Researcher: The target is a putative restriction endonuclease domain-containing protein from Rhodothermales, possibly just one domain of it, and the binder is a nanobody.

Target sequence: MPSASRTAPRTWAELCNDPSLQDLPYKIETNARGQIVMSPTYAWHGKYAYRIARLLEDHLPDGQVSVELAIRTTEGTKVADAIWCSVERWGKIKDAYDAPIAPEICVEVLSPANTEAEMEAKQALYFEAGAKEVWLCDAEGTLSFYDASGARDRSRQVPSFPAQIES

Starting nanobody: EVQLVESGGGLVQPGGSLRLSCVGSGRLYAYDLVGWYRQAPGQEPEFLARIRLGGRTDYADSVKGRFTISRDLAKSTVYLQMDYLKPEDTAVYYCNAEKWNTFRQAWGQGTQVTVSS

Co-folded model of the target and the binder:
């Protein structure tokens, strides 16, 4: 039997409402144990995220874009750097602290601290949560497109989306 | 929360123009909506304009065609261009930023706009 004295991990909502965790130069996520995981962020990281979101809205104006959107996964709450979401899914997402279903397109902007294994695991979690595509943006602004079957030369959702993002 | 600082208010004659600025600390680009509201003495706050992360804008009917919201992400700044100003535009103007999943808003301290002869 679990001990009654063990402190339960804080919920994602509780973390969102903790003033000490706001506006830090870190991406805040949780792992499967509910522990806080902090990853440093860089100014250029945010610039790519918002540029990708702007382009997504231009190409797919009938949906919703956001940056730093929290997604509930089986391995904790993960934060996608940019997303595009259909109106249908947005109806399920907009009122939750972490999304109960992934947006159709989830984008990760890579930092020097990210490992290949870490990104592969994160992609798998987004697909398990319902994403149709996961995009990776490297430090040079080069996009790699993935669906659940693997890497693709272009997005199926947005075939005309540029593979190179200006910083 | 991001800190928002408005500027550009002042006294202007009817028919004149002003450009308000809202400068955000650091991470304004991470907010889903940035917009402008105003409040005249004895009145409820009034929504004026907003710009979404992706660049789409919305305007209140009372200012459509006269006010234009825009954004300079490099300067972490959102602007409100106000043209053809009328005495009824006299109010304190506030900048606001919203982030969806946190249910939090940031507000500036306001800048006074006075339209009179």
């Amino acid at each position: 039997m679990p001990s009654a004295s063990r402190t339960a991990p804080r919920t994602w909502a509780e973390l969102c409402n903790d003033p000490s965790l706001q506006d830090l130069p870190y991406k805040i996520e949780t792992n499967a144990r509910g522990q806080i995981v902090m990853s440093p962020t860089y100014a250029w990281h945010g610039k790519y995220a918002y540029r990708i979101a702007r382009l997504l809205e231009d190409h797919l104006p009938d949906g919703q874009v956001s940056v730093e959107l929290a997604i509930r996964t089986t391995e904790g709450t993960k934060v996608a750097d940019a997303i595009w979401c259909s109106v249908e899914r947005w109806g399920k997402i907009k009122d939750a602290y972490d999304a109960p279903i992934a947006p159709e397109i989830c984008v990760e902007v890579l930092s020097p601290a990210n490992t290949e294994a870490e990104m592969e695991a994160k992609q798998a979690l987004y697909f398990e949560a319902g994403a149709k595509e996961v995009w990776l943006c490297d430090a040079e602004g080069t996009l790699s497109f993935y669906d659940a079957s693997g890497a693709r030369d272009r997005s199926r959702q947005v075939p005309s989306f540029p593979a190179q993002i200006e910083s | 929360e991001v800190q928002l600082v408005e500027s550009g208010g002042g006294l202007v004659q009817p028919g004149g123009s002003l450009r308000l600025s809202c400068v955000g600390s650091g991470r304004l680009y991470a907010y889903d909506l940035v917009g402008w509201y105003r409040q005249a003495p004895g009145q409820e706050p009034e929504f004026l304009a907003r710009i979404r992360l992706g660049g789409r804008t919305d305007y209140a009917d009372s200012v459509k065609g006269r006010f234009t919201i825009s954004r300079d992400l490099a300067k972490s700044t959102v602007y409100l261009q106000m043209d053809y100003l009328k005495p009824e535009d006299t109010a304190v103007y506030y900048c606001n930023a919203e982030k969806w999943n946190t249910f939090r808003q940031a507000w500036g301290q306001g800048t006074q706009v006075t339209v009179s002869s």

Where does it sit?

Modeller: Across a mixed surface. With each chain numbered sequentially, the target presents a helix bearing Tyr50, Arg54 and Glu57, strand residues Gln64 to Ala70, a loop around Asp23, and a stretch from Trp90 to Ala99. All structures and outcomes here come from computation, not from experiment.

Researcher: What does N101Q, in the binder's CDR3, do?

Modeller: It ranks higher and becomes the running best. Asn101 lies against the target's Leu69 and Tyr97. Gln101 keeps that company, adds Ala70 and hydrogen-bonds to its backbone. The extra methylene probably brings the amide within reach of that partner. Elsewhere, the binder's Arg71 no longer sits close to the target's like-charged Arg54, while the binder's Phe103 loses touch with Ala96.

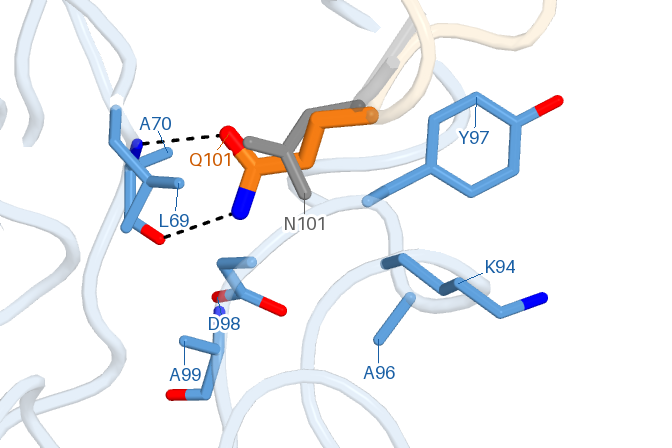
N101Q beside the target's Leu69, Ala70 and Tyr97, with the old side chain gray, the new one orange and target residues blue. Each close-up shows one of several predicted models, with close polar atoms joined by dashes; only those that persist from model to model count as bonds in the text.

Researcher: And D32Q, in CDR1?

Modeller: That mutant comes out behind in the prediction. Gln32 hydrogen-bonds to the target's Ser66 just as Asp32 does, but the binder's Lys99 loses its bond to the Val67 backbone, and its Arg104 loses one to Gln22. A longer, neutral side chain may satisfy the same partner while unsettling its neighbours.

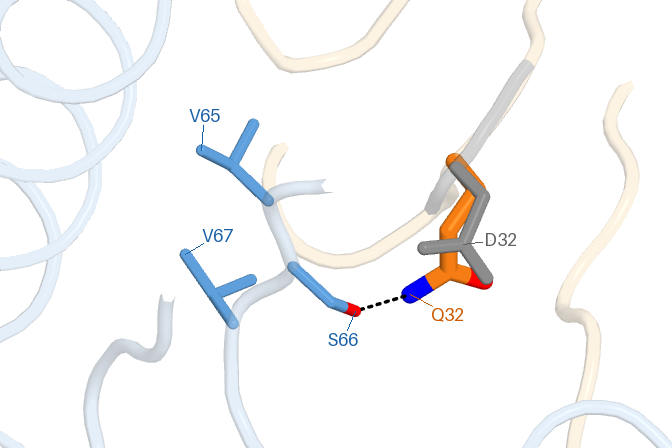
D32Q with the target's Val65, Ser66 and Val67.

Researcher: What about R27G, in the same loop?

Modeller: It ranks far lower, and no reliable complex is predicted. Arg27 forms a salt bridge with the target's Glu68. Glycine removes that charge pairing and makes the loop more flexible, and either could contribute.

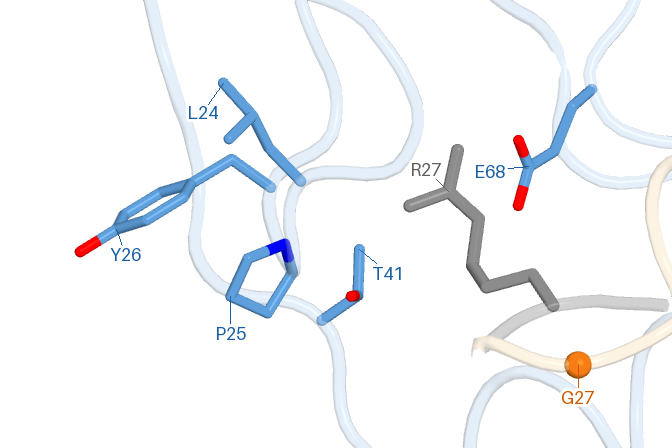
R27G laid onto the earlier design's pose, near the target's Pro25, Thr41 and Glu68.

Researcher: How does L53V fare, in CDR2?

Modeller: It comes out ahead in the prediction, so Val53 joins Gln101 in the running best. Leu53 rests against the target's Tyr50, Val65, Ser66 and Val67, and valine keeps all but the serine. The smaller side chain may let CDR1 settle closer, since the binder's Arg27 now meets Pro25, its Tyr29 meets Lys47, and its Tyr31 backbone bonds to Tyr50. In CDR3, Phe103 gives up its packing with Asp95 and Tyr97.

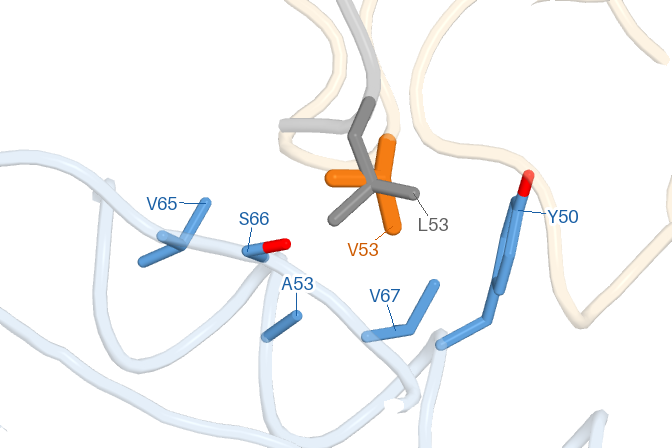
L53V among the target's Tyr50, Val65, Ser66 and Val67.

Researcher: What happens with G55L, also in CDR2?

Modeller: The mutant ranks lower. Gly55 only grazes the target's Glu57, whereas leucine leans on Arg54. CDR1 shifts too: the binder's Ser25 and Tyr29 gain hydrogen bonds to Asp23 and Glu68, but Tyr29 leaves Lys47 and Tyr50, and Arg27 leaves Pro25. The added bulk seems to disturb more than it supplies.

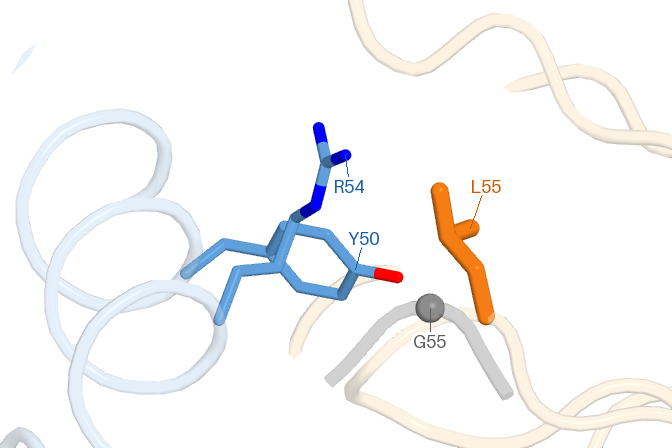
G55L next to the target's Tyr50 and Arg54.

Researcher: And V53K?

Modeller: It falls far behind in the prediction, with no trustworthy placement on the target. Val53 occupies a largely nonpolar patch made by the target's Tyr50, Val65 and Val67. Lysine would bring length and a charge that is costly to bury. Together with the leucine result, this suggests a preference for something compact and hydrophobic.

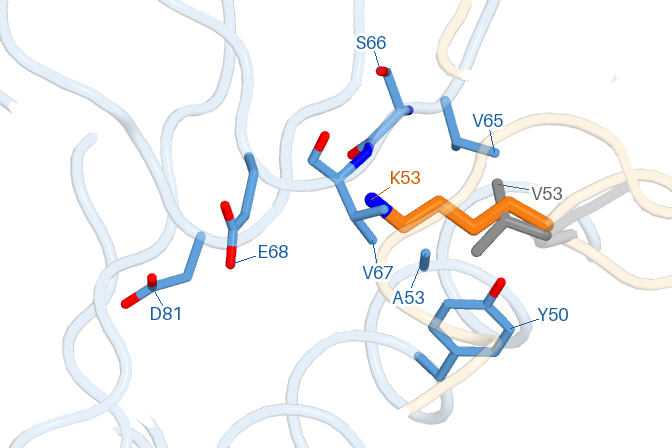
V53K laid onto the earlier design's pose, by the target's Tyr50, Val65 and Val67.

Researcher: What does Y29K do, in CDR1?

Modeller: It ranks much lower. Tyr29 lies along the target's helix, against Gly46, Lys47 and Tyr50, and lysine retains only Gly46. The binder's Arg27 also loses Pro25, and its Arg56 loses a bond to the Pro61 backbone. A thin chain presumably cannot cover the helix as a ring does, and its charge may be unwelcome near Lys47.

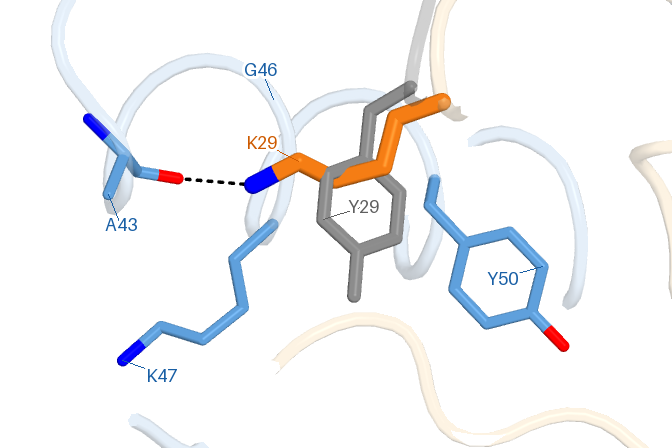
Y29K against the target's Gly46, Lys47 and Tyr50.

Researcher: How about Q101V?

Modeller: That ranks far lower too, and the binder has no dependable modelled position. In the running best, Gln101 touches the target's Leu69 and Ala70 and hydrogen-bonds to the backbones of Ala70 and Tyr97. Valine is short and cannot make those side-chain bonds. The ordering of glutamine, asparagine and valine suggests that both reach and polarity count.

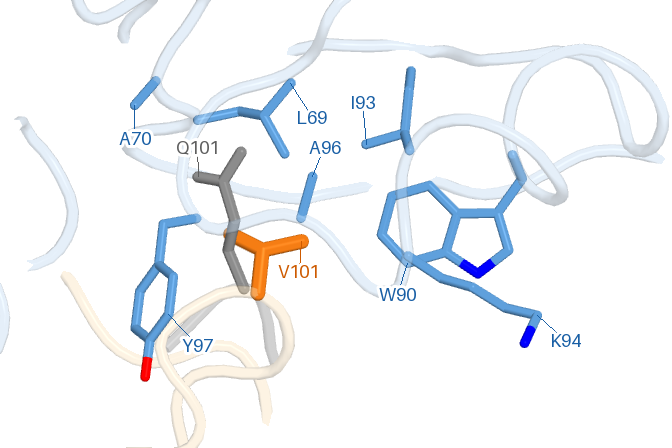
Q101V with the target's Leu69, Ala70 and Tyr97.

Researcher: What is the effect of A30R, in CDR1?

Modeller: It ranks about level, and the running best keeps its alanine. Ala30 touches the target's Glu68. Arg30 does too, forming a salt bridge with it and bonding to the Leu24 and Tyr26 backbones. However, the binder's Arg27 loses its own bridge to Glu68 and its contact with Pro25. The arginines appear to compete for one partner, so the gain is offset.

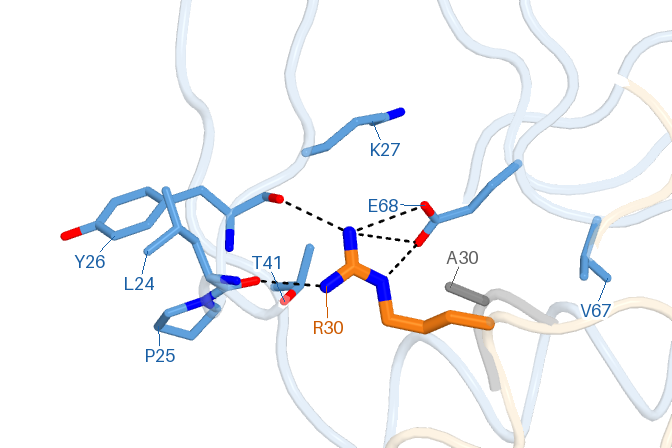
A30R near the target's Leu24, Tyr26 and Glu68.

Researcher: And Y29R?

Modeller: This one comes out behind in the prediction. Tyrosine's packing along the helix gives way to a contact with the target's Ala43 and a bond from the binder's backbone to Tyr50. Elsewhere, the binder's Ser25 bonds to Asp23, Phe103 regains Asp95, Arg27 trades Pro25 for Leu24, and Arg56 lets go of Pro61. Arginine costs less than lysine, perhaps because its flat end is a better stand-in for a ring.

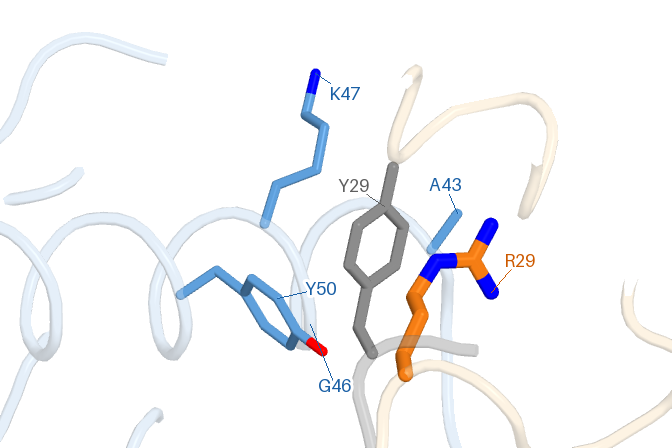
Y29R with the target's Ala43, Gly46, Lys47 and Tyr50.

Researcher: What about Y29D?

Modeller: It ranks far lower, without a credible predicted complex. Aspartate might seem to suit the target's nearby Lys47, but it offers little surface to replace the tyrosine's. Since either charge does worse, the likeliest common cause is the missing aromatic ring.

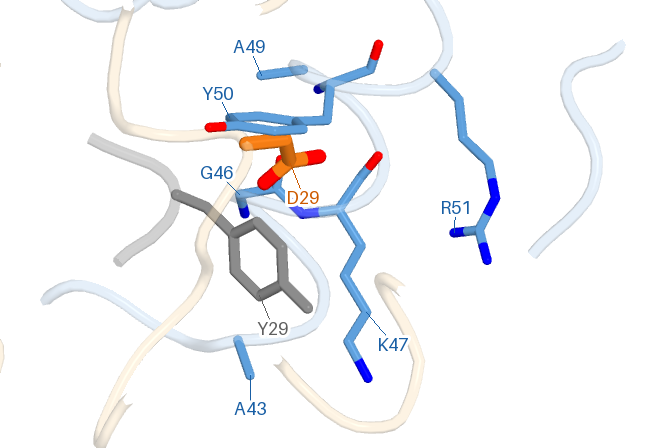
Y29D laid onto the earlier design's pose, beside the target's Gly46, Lys47 and Tyr50.

Researcher: How does F103V, in CDR3, compare?

Modeller: Its rank is essentially unchanged, and it is not carried forward. By now Phe103 merely brushes the target's Asp95, and valine makes no lasting contact. The binder's Arg27 slips off Pro25 as well. This ring evidently contributes little in the current arrangement.

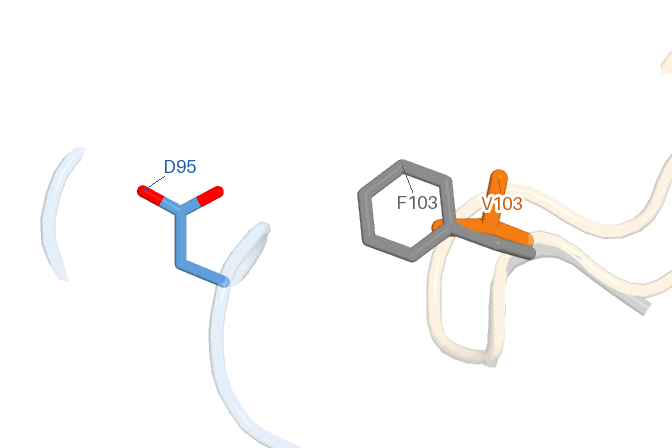
F103V near the target's Asp95.

Researcher: What does G54E do, in CDR2?

Modeller: It ranks far lower, and the prediction cannot place the binder with confidence. Gly54 sits in light contact with the target's Ala53, Arg54, Glu57 and Val65. Glutamate could in principle pair with Arg54, but it would probably crowd this spot and bring its charge near Glu57. The turn may also need glycine's backbone freedom.

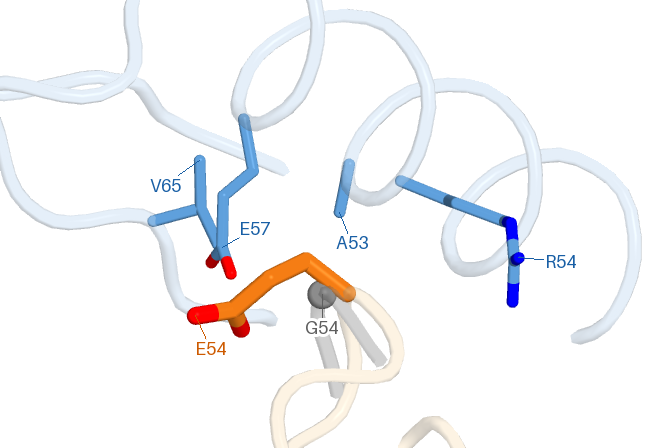
G54E laid onto the earlier design's pose, among the target's Ala53, Arg54, Glu57 and Val65.

Researcher: And R104K, in CDR3?

Modeller: It comes out about even in the prediction, so Arg104 stays. Both residues hydrogen-bond to the target's Gln22, although only arginine also lies against it. Either long, positive donor seems adequate.

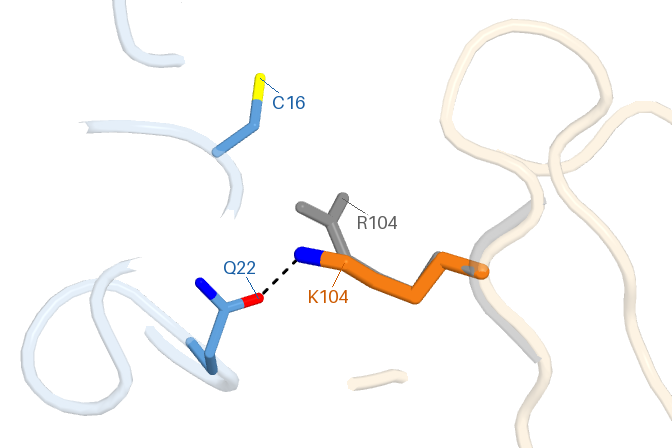
R104K with the target's Cys16 and Gln22.

Researcher: What happens with D32V?

Modeller: The mutant comes out far behind, with no convincing predicted pose. Here Asp32 hydrogen-bonds to the target's Ser66 and to the Val67 backbone, which valine's side chain cannot do. Glutamine keeps the serine bond and costs less, so the position appears to need polarity, with short, acidic aspartate the best of those tried.

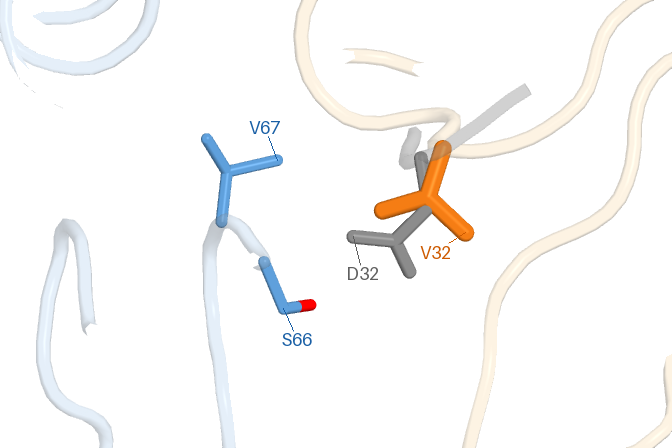
D32V beside the target's Ser66 and Val67.

Researcher: What about G26N, in CDR1?

Modeller: It ranks higher and becomes the running best. Gly26 has no persistent partner, whereas Asn26 hydrogen-bonds to both the side chain and backbone of the target's Asp23 and nestles against Asp23, Leu24 and Pro25. The binder's Ser25 also bonds to Asp23, and its Tyr29 moves from Lys47 toward Thr41, gaining a hydrogen bond. Val53 loses Val65 and Arg56 loses Pro61, but anchoring this target loop apparently outweighs that.

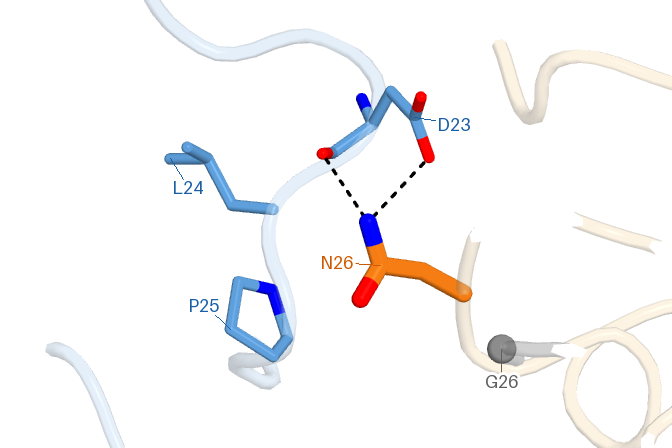
G26N against the target's Asp23, Leu24 and Pro25.

Researcher: Which design is best overall?

Modeller: The one carrying G26N/L53V/N101Q. It ranks far higher than the start, and its interface is predicted with confidence.

Final nanobody: EVQLVESGGGLVQPGGSLRLSCVGSNRLYAYDLVGWYRQAPGQEPEFLARIRVGGRTDYADSVKGRFTISRDLAKSTVYLQMDYLKPEDTAVYYCNAEKWQTFRQAWGQGTQVTVSS

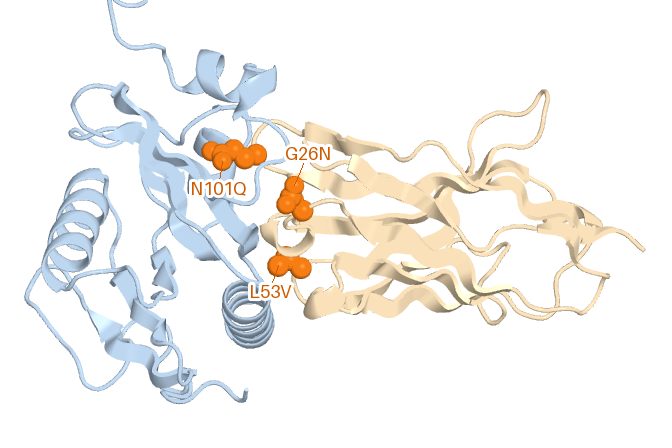
The whole final complex, with the target pale blue, the binder pale orange and side chains that differ from the start as orange spheres.

Researcher: So what does this target want from a binder?

Modeller: The predictions favor polar anchors around close packing. In CDR1, that means Asn26 for the target's Asp23 loop, Arg27 for Glu68, aromatic Tyr29 along Thr41 to Gly46, and Asp32 for Ser66 and the Val67 backbone. In CDR2, they favor compact, hydrophobic Val53 against the target's Tyr50 and Val67, with glycines kept at 54 and 55. In CDR3, Gln101 supplies an amide long enough to reach the target's backbone at Ala70, Ala96 and Tyr97. The binder's Lys99 and Trp100 also engage the target, though neither is varied.

Binder positions 30, 103 and 104 tolerate the substitutions tried, without benefit. The predictions argue against glycine at 27, charged replacements at 29, lysine at 53, glutamate at 54, leucine at 55, glutamine at 32, and valine in place of the hydrogen-bonding side chains at 32 and 101.